# Reading a nanobody interface with a DUF1795 protein

The starting design is a nanobody that lies against its target with all three CDR loops and part of its framework. The target is a DUF1795 domain-containing protein from Pseudomonadota. Every structure and binding outcome described here is a computed prediction, and none comes from an experiment.

Target sequence: MRQRYFLIEPQYSDPDTFCHFTVGSDRVRASIHIYAKIPMLLGAVSALEAESLSEESPPVDERCRAKDDEIFDFQLTVMPHEEGKRVLRFSIFQDWLDDGAPFRADIRFHLNPDDAAQFAKELKAWCSKPLYAFVWKGD

Starting nanobody: QVQLQESGGGLVQAGGSLRLSCKASGIILSILRTTWYRQAPGKERELVALIFSDGDIITVDSVKGRFTISRDNVQNTVYLEMNNLKPEDTAVYYCNAYDRDTYENYWGQGTQVTVSS

A model of the two together, with the target as the first chain:
């Protein structure tokens, strides 16, 4: 069974939260520390909920994005359906700083409708009270 | 009544080892996700390691190779085995259990770990 997961670890702050975002599967793991406005994630929730309520998936124009001066970039995008599945795209970019090399990760989860609905429900619930880590694991 | 109780903390010299325990009553940890967090004085709380109901594990990079999370289903207890401890590991360690069906979190009271140089 392949293990796919998404992790958000807030560090306490207000109004912007310092977050550690991690996206992974059995073969790859990417993470970034970045300041984020947690309500941005509701954009992805709305996109998933709208599709579960409509006959046609709308294109996702709005991005869930946290960005720090072209150096750090995290995005969660709800992509158009592929072969009856929802597609979540996680994009992580970090420019080179002192001791590291720049990297970019583009990780996509293809979720059946039930798993996508579960993801949206859990993320929505977490966003209303984001005091602890968000942890989601897919099958 | 749901209760999580951490134990096994204490004072230890750098390079030493400790084993933390999180014993649960009123819930069954083998069907929940269990997470160890830590919080140093003046610092933000951070995730250390977690174990899913199916036994899969995530450990953060700063403690990878030094800390191991495990679960004993018979004793309804989750452990954090901490080796090669460093002064920066000094913190209160908290156990958290999460039920993905109800979105509820349960917390212990924490146990202090102090690593002297």
């Amino acid at each position: 069974m392949r293990q796919r997961y998404f992790l958000i670890e807030p560090q306490y702050s207000d109004p912007d939260t310092f977050c550690h975002f991690t996206v992974g599967s059995d073969r790859v793991r990417a993470s970034i520390h970045i300041y984020a406005k947690i309500p941005m994630l509701l954009g992805a929730v709305s996109a998933l909920e709208a599709e579960s309520l409509s006959e046609e998936s709308p294109p996702v124009d709005e991005r869930c994005r946290a960005k720090d001066d072209e150096i750090f970039d995290f995005q969660l995008t709800v992509m158009p359906h592929e072969e009856g599945k929802r597609v979540l795209r996680f994009s992580i970019f970090q420019d080179w700083l002192d001791d590291g090399a720049p990297f970019r990760a583009d990780i996509r989860f293809h979720l059946n409708p039930d798993d996508a609905a579960q993801f949206a429900k859990e993320l929505k619930a977490w966003c209303s009270k984001p005091l602890y880590a968000f942890v989601w694991k897919g099958d | 009544q749901v209760q999580l109780q951490e134990s096994g903390g204490g004072l230890v010299q750098a390079g030493g080892s400790l084993r933390l325990s999180c014993k649960a009553s009123g819930i069954i940890l083998s069907i929940l996700r269990t997470t160890w967090y830590r919080q140093a004085p003046g610092k933000e709380r951070e995730l250390v390691a977690l174990i899913f109901s199916d036994g899969d594990i995530i450990t953060v990079d700063s403690v990878k190779g030094r800390f191991t999370i495990s679960r004993d289903n018979v004793q309804n207890t989750v452990y954090l085995e901490m080796n090669n401890l460093k002064p920066e590991d000094t913190a209160v360690y908290y156990c958290n259990a999460y039920d993905r069906d109800t979105y509820e979190n349960y917390w212990g009271q924490g146990t202090q770990v102090t690593v002297s140089s």

Residues are numbered sequentially along each chain, not by an antibody scheme.

A strand near the target's C-terminus runs through the site. Its Val135 is covered by binder Arg33, Leu50 and Phe52, and its Lys137 forms salt bridges with binder Asp54 and Asp56. Binder Ile58 rests on target Tyr5, in another strand. In CDR3, Tyr98, Arg100 and Tyr103 gather around Glu122 on a target helix, while framework residues Tyr37 and Trp107 meet a target loop at Ala133 and Tyr132.

Each round makes a mutation in the parent sequence, meaning the best design so far, and is judged against that parent.

## The target's helix and strands

Round 1. What does Tyr98Ser, which keeps a hydroxyl in CDR3 but removes the ring, do to the complex?

Result: Tyr98Ser is expected to be a far weaker binder, and the parent sequence stays. Tyr98 hydrogen-bonds to target Glu122, whereas the serine variant cannot be placed reliably on the target. Serine's hydroxyl sits much closer to the backbone, so it probably cannot span the same gap or fill the ring's space.

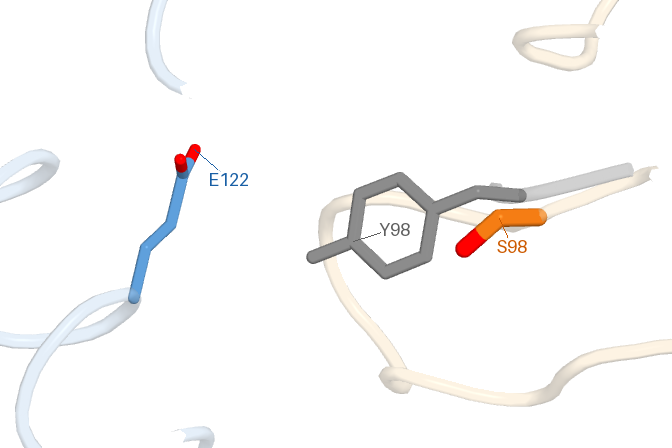
Tyr98Ser beside target Glu122, with the old side chain in gray, the new one in orange and target residues in blue. Each close-up shows one of several predicted models, with close polar atoms joined by dashes; only those that persist from model to model count as bonds in the text.

Round 2. How does the design respond to Leu50Ile, an exchange of isomers in CDR2?

Result: Predicted affinity is much higher with Leu50Ile, which joins the parent sequence. Both side chains lie against target Val135, and the hydrogen bond from binder Trp107 to target Tyr132 disappears, so the contacts do not explain the gain. Isoleucine branches nearer the backbone and generally suits strands, which may improve the local fit.

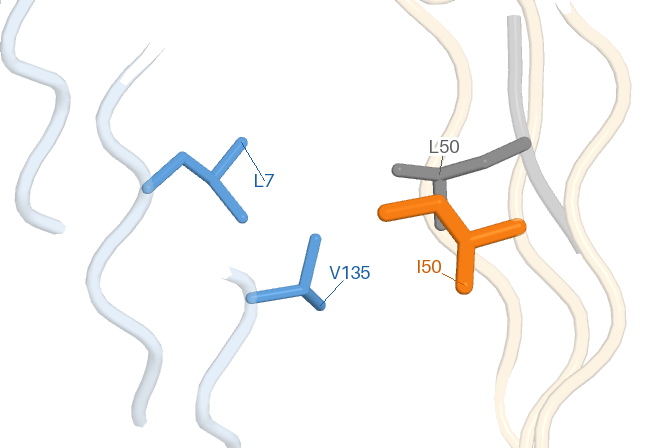
Leu50Ile with target Leu7 and Val135.

Round 3. What follows when Tyr98Asp puts an acid in CDR3?

Result: Tyr98Asp is predicted to destabilize the complex severely and is dropped. In this parent Tyr98 only grazes target Glu122, yet its replacement leaves no dependable binding arrangement. Repulsion between the acids could contribute, but neutral serine also fares badly, which points to the loss of tyrosine itself.

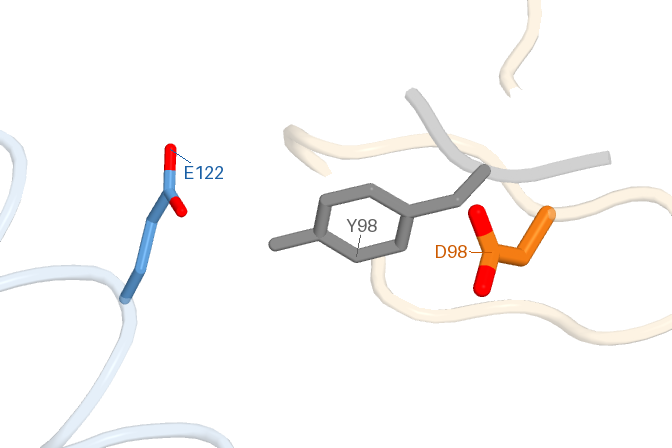
Tyr98Asp beside target Glu122.

Round 4. Ile58Trp brings a large aromatic side chain into CDR2, but with what effect?

Result: Predicted binding is sharply reduced by Ile58Trp, so isoleucine stays. Ile58 now touches target Tyr5 and Leu7, and tryptophan touches the same residues. The contacts alone give no reason for the drop, though the rigid indole may fit this surface awkwardly.

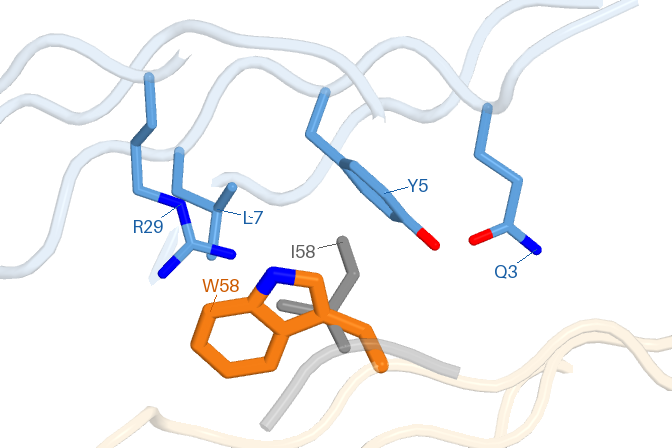
Ile58Trp among target Gln3, Tyr5, Leu7 and Arg29.

Round 5. What about Ile58Val, which shortens the same side chain by a carbon?

Result: The Ile58Val variant is inferior by the score and is not kept. Valine still meets target Tyr5 but no longer reaches Leu7. Taken with tryptophan, this suggests that the patch favors a hydrophobic group of about isoleucine's size and shape.

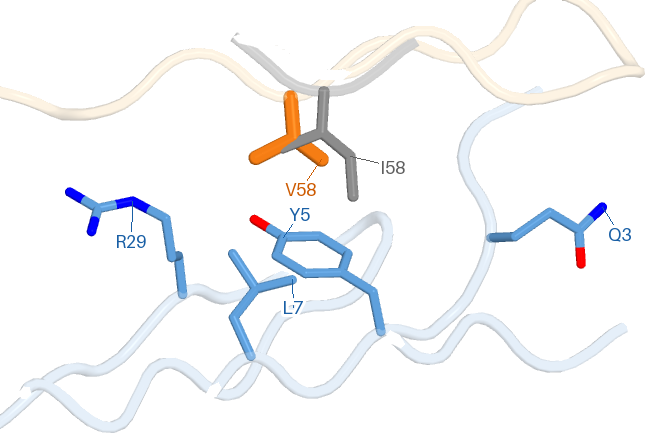
Ile58Val among target Gln3, Tyr5, Leu7 and Arg29.

Round 6. How does a positive charge in CDR3, introduced by Tyr98Lys, fare?

Result: With Tyr98Lys, predicted affinity is far lower, and the parent is retained. Tyrosine's light contact with target Glu122 gives way to a complex too uncertain to interpret. Lysine could in principle pair with glutamate, but a complementary charge apparently does not replace what tyrosine supplies.

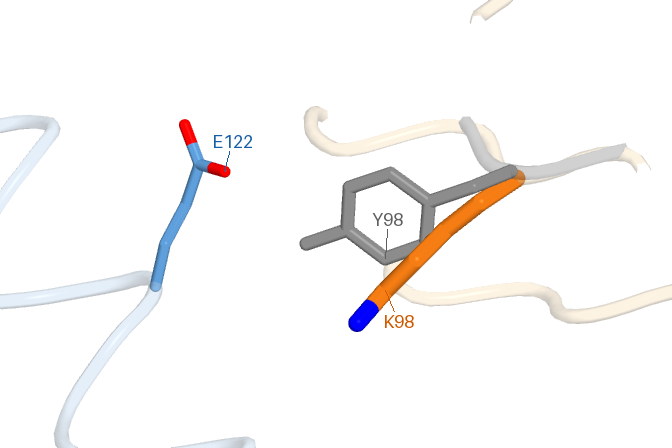
Tyr98Lys near target Glu122, with the variant laid onto the earlier design's pose.

## Charged side chains in CDR3 and CDR2

Round 7. What happens when Arg100Gln makes a charged CDR3 residue neutral but leaves it polar?

Result: Arg100Gln is expected to be a weaker binder and is set aside. Arg100 forms a salt bridge with target Glu122 and hydrogen-bonds through its backbone to target Gln118, while glutamine merely rests against Glu122. Elsewhere, binder Leu47 and Trp107 gain hydrogen bonds to target Glu9 and Tyr132, and binder Asp61 meets target Arg29. These additions seem not to make up for the arginine.

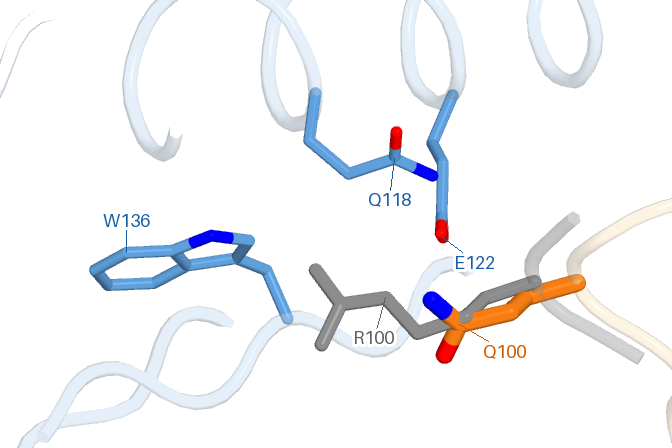
Arg100Gln with target Gln118, Glu122 and Trp136.

Round 8. What is the effect of Asp54Pro in the CDR2 loop?

Result: Asp54Pro greatly reduces predicted binding, so aspartate remains. Asp54 pairs with target Lys137, although it also lies near the like charge of target Asp139. With proline, no credible docked structure emerges. Proline removes the charge and restricts the backbone, and either change might outweigh any relief from repulsion.

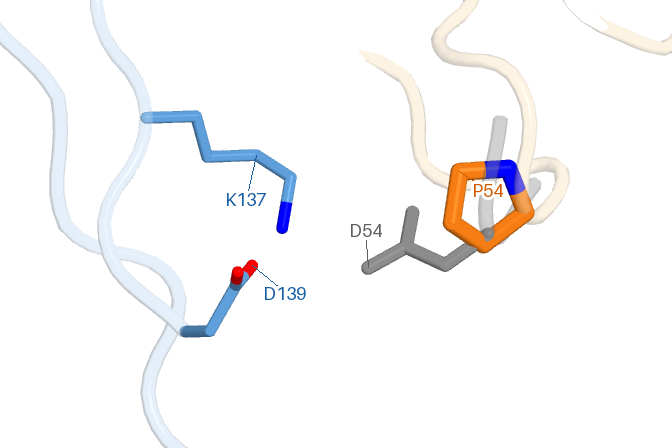
Asp54Pro with target Lys137 and Asp139.

Round 9. Where does Arg100Ala, which trims the side chain to a methyl group, leave the design?

Result: Predicted affinity is lower for Arg100Ala, and the parent stands. Alanine only brushes target Glu122, with neither the salt bridge nor the backbone bond to target Gln118. Binder Arg33 also loses its hydrogen bond to the backbone of target Val135, and binder Tyr103 comes off Glu122. Arginine may therefore help seat other parts of the interface.

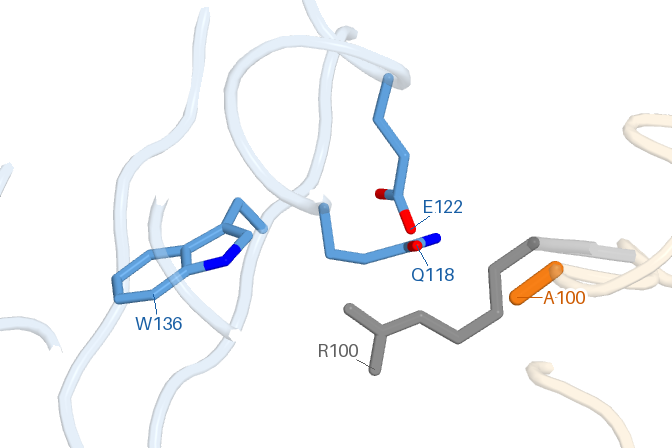
Arg100Ala with target Gln118, Glu122 and Trp136.

## CDR3 along the helix

Round 10. What comes of Asp101Tyr, which trades an acid in CDR3 for an aromatic ring?

Result: Asp101Tyr is predicted to stabilize the complex and is carried forward with Leu50Ile. Asp101 has no lasting contact with the target, whereas tyrosine leans on target Gln118. The benefit may come from that added surface, from removing a negative charge in a loop that faces acidic residues, or from both.

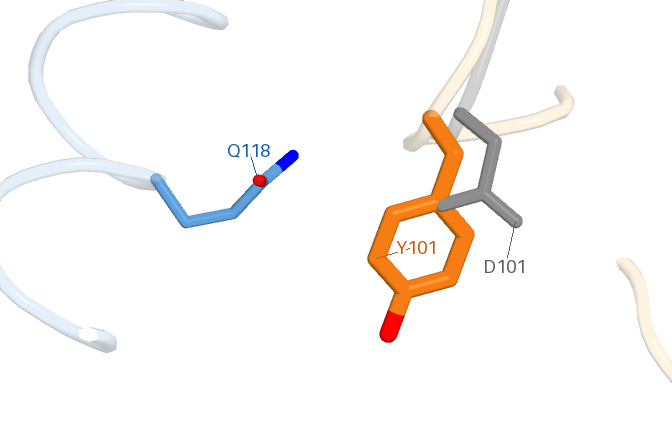
Asp101Tyr beside target Gln118.

Round 11. How does the flexible, hydrophobic side chain of Tyr98Met compare with the ring?

Result: Tyr98Met is far inferior by the score and is discarded. Tyr98 hydrogen-bonds to target Glu122 in this parent, and the methionine variant finds no trustworthy placement. Small polar, acidic, basic and hydrophobic replacements all behave alike. A reasonable inference is that tyrosine's shape supports CDR3 as well as presenting a hydroxyl, though these variants do not separate the roles.

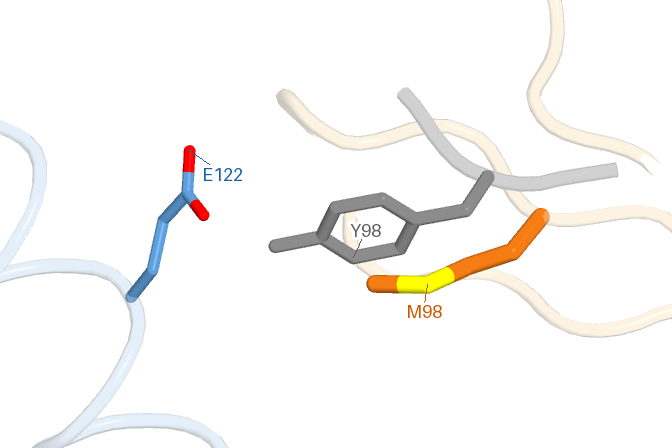
Tyr98Met beside target Glu122.

## The CDR loops and the ends of the target chain

Round 12. What does Asp56Phe do by replacing a CDR2 charge with a nonpolar ring?

Result: Predicted binding is improved by Asp56Phe, and the variant becomes the parent sequence. Phenylalanine gives up the salt bridge to target Lys137 but still lies against that residue, and it also reaches target Gln3 and Tyr5. This broader packing plausibly repays the lost charge pair, especially as binder Asp54 still pairs with the lysine.

Other contacts move too. Binder Leu47 takes over from Tyr37 at target Ala133, at the cost of a hydrogen bond. Binder Arg100 stops packing against target Glu122 and gains hydrogen bonds to target Gln118 and the backbone of Lys137, so the benefit need not be wholly local.

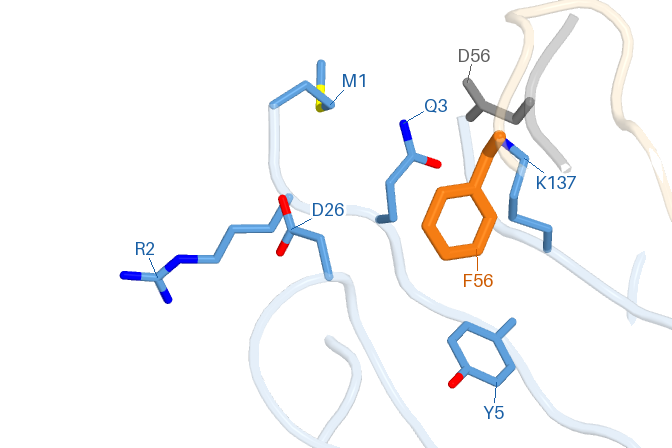
Asp56Phe with target residues including Gln3, Tyr5 and Lys137.

Round 13. What changes with Ile31Thr, which makes a CDR1 residue smaller and more polar?

Result: Ile31Thr leaves predicted binding essentially unchanged and is not adopted. Neither side chain keeps in contact with the target, which fits that outcome. A salt bridge appears between binder Arg100 and target Asp115 without any evident net benefit.

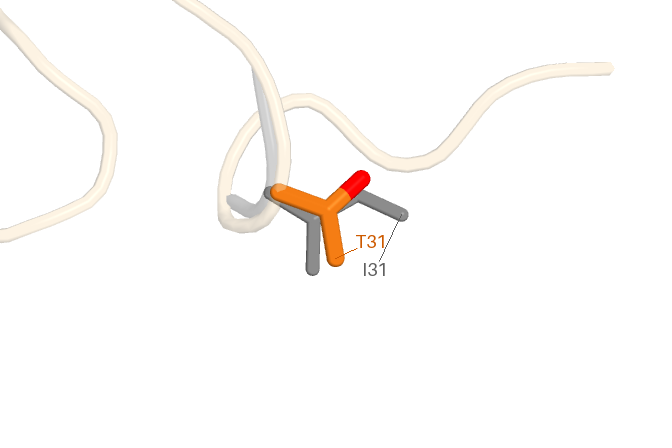
Ile31Thr, with no target residue close enough to be drawn.

Round 14. How does the complex take Phe56Lys, which places a positive charge in CDR2?

Result: Phe56Lys is expected to be a much weaker binder, so phenylalanine stays. The new lysine touches target Lys137 but loses Gln3 and Tyr5. The nanobody also shifts, taking its Leu47 off target Glu9 and Ala133 and its Ile58 off target Leu7. Losing the ring while setting like charges side by side is a likely cause, since aspartate and phenylalanine each offer this spot something that lysine lacks.

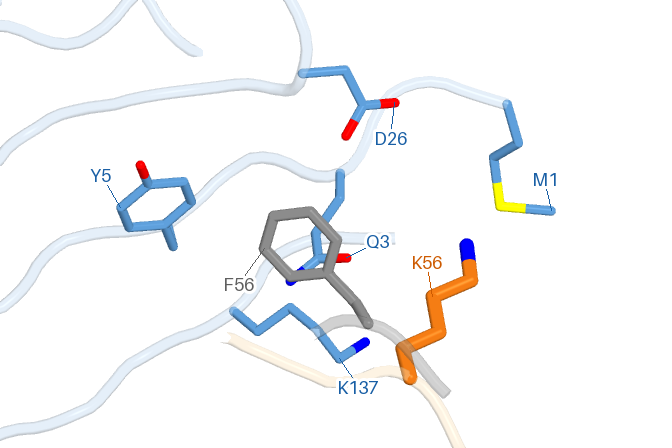
Phe56Lys with target residues including Gln3, Tyr5, Asp26 and Lys137.

Round 15. What does Arg100His, with its shorter and mostly neutral side chain, do in CDR3?

Result: Arg100His is predicted to destabilize the complex, and arginine is kept. Histidine preserves the backbone hydrogen bond to target Gln118. It loses arginine's side-chain bonds to Gln118 and the backbone of target Lys137, along with a salt bridge to target Asp139. As with glutamine and alanine, the missing reach and positive charge probably account for the decline.

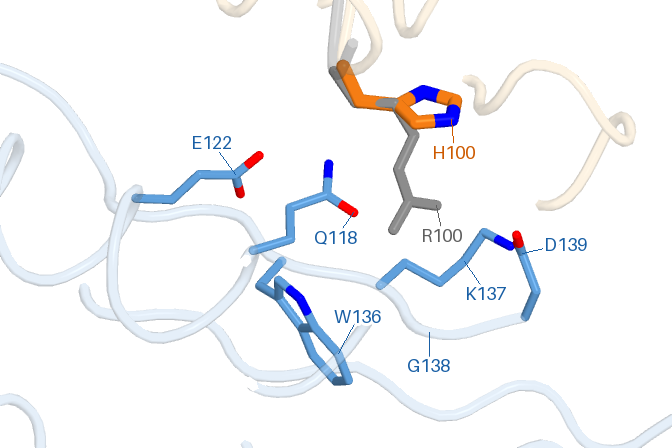
Arg100His with target residues including Gln118, Glu122, Lys137 and Asp139.

## The whole interface

The best design overall is Leu50Ile/Asp56Phe/Asp101Tyr. Its predicted affinity is much higher than that of the starting nanobody, and its interface is modelled with confidence.

Final nanobody: QVQLQESGGGLVQAGGSLRLSCKASGIILSILRTTWYRQAPGKERELVAIIFSDGFIITVDSVKGRFTISRDNVQNTVYLEMNNLKPEDTAVYYCNAYDRYTYENYWGQGTQVTVSS

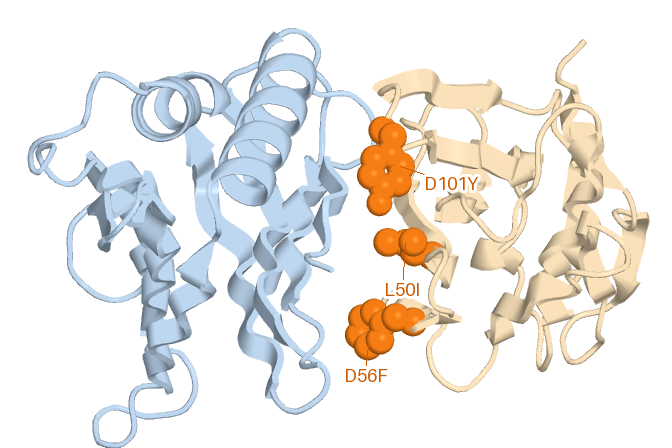
The final complex, with the target in pale blue, the binder in pale orange and the side chains of Leu50Ile/Asp56Phe/Asp101Tyr as orange spheres.

Over the target's strands, the predictions favor closely fitted nonpolar side chains: isoleucine at binder position 50 against Val135, isoleucine at 58 across Tyr5 and Leu7, and phenylalanine at 56 against Gln3, Tyr5 and Lys137. Binder Asp54 supplies that lysine's opposite charge. Binder Arg33 and Phe52 also cover Val135, and framework residues surround target Tyr132, although no mutation tests those positions.

In CDR3, the predictions favor tyrosine at 98 facing target Glu122, and a long, positive arginine at 100 that can reach target Gln118 and a nearby acid. Tyrosine is preferred to aspartate at 101, though its contact with Gln118 is not a steady feature of the final model.

The changes to avoid, on these predictions, are replacing binder Tyr98, shortening or neutralizing Arg100, enlarging or trimming Ile58, and introducing proline at 54 or lysine at 56.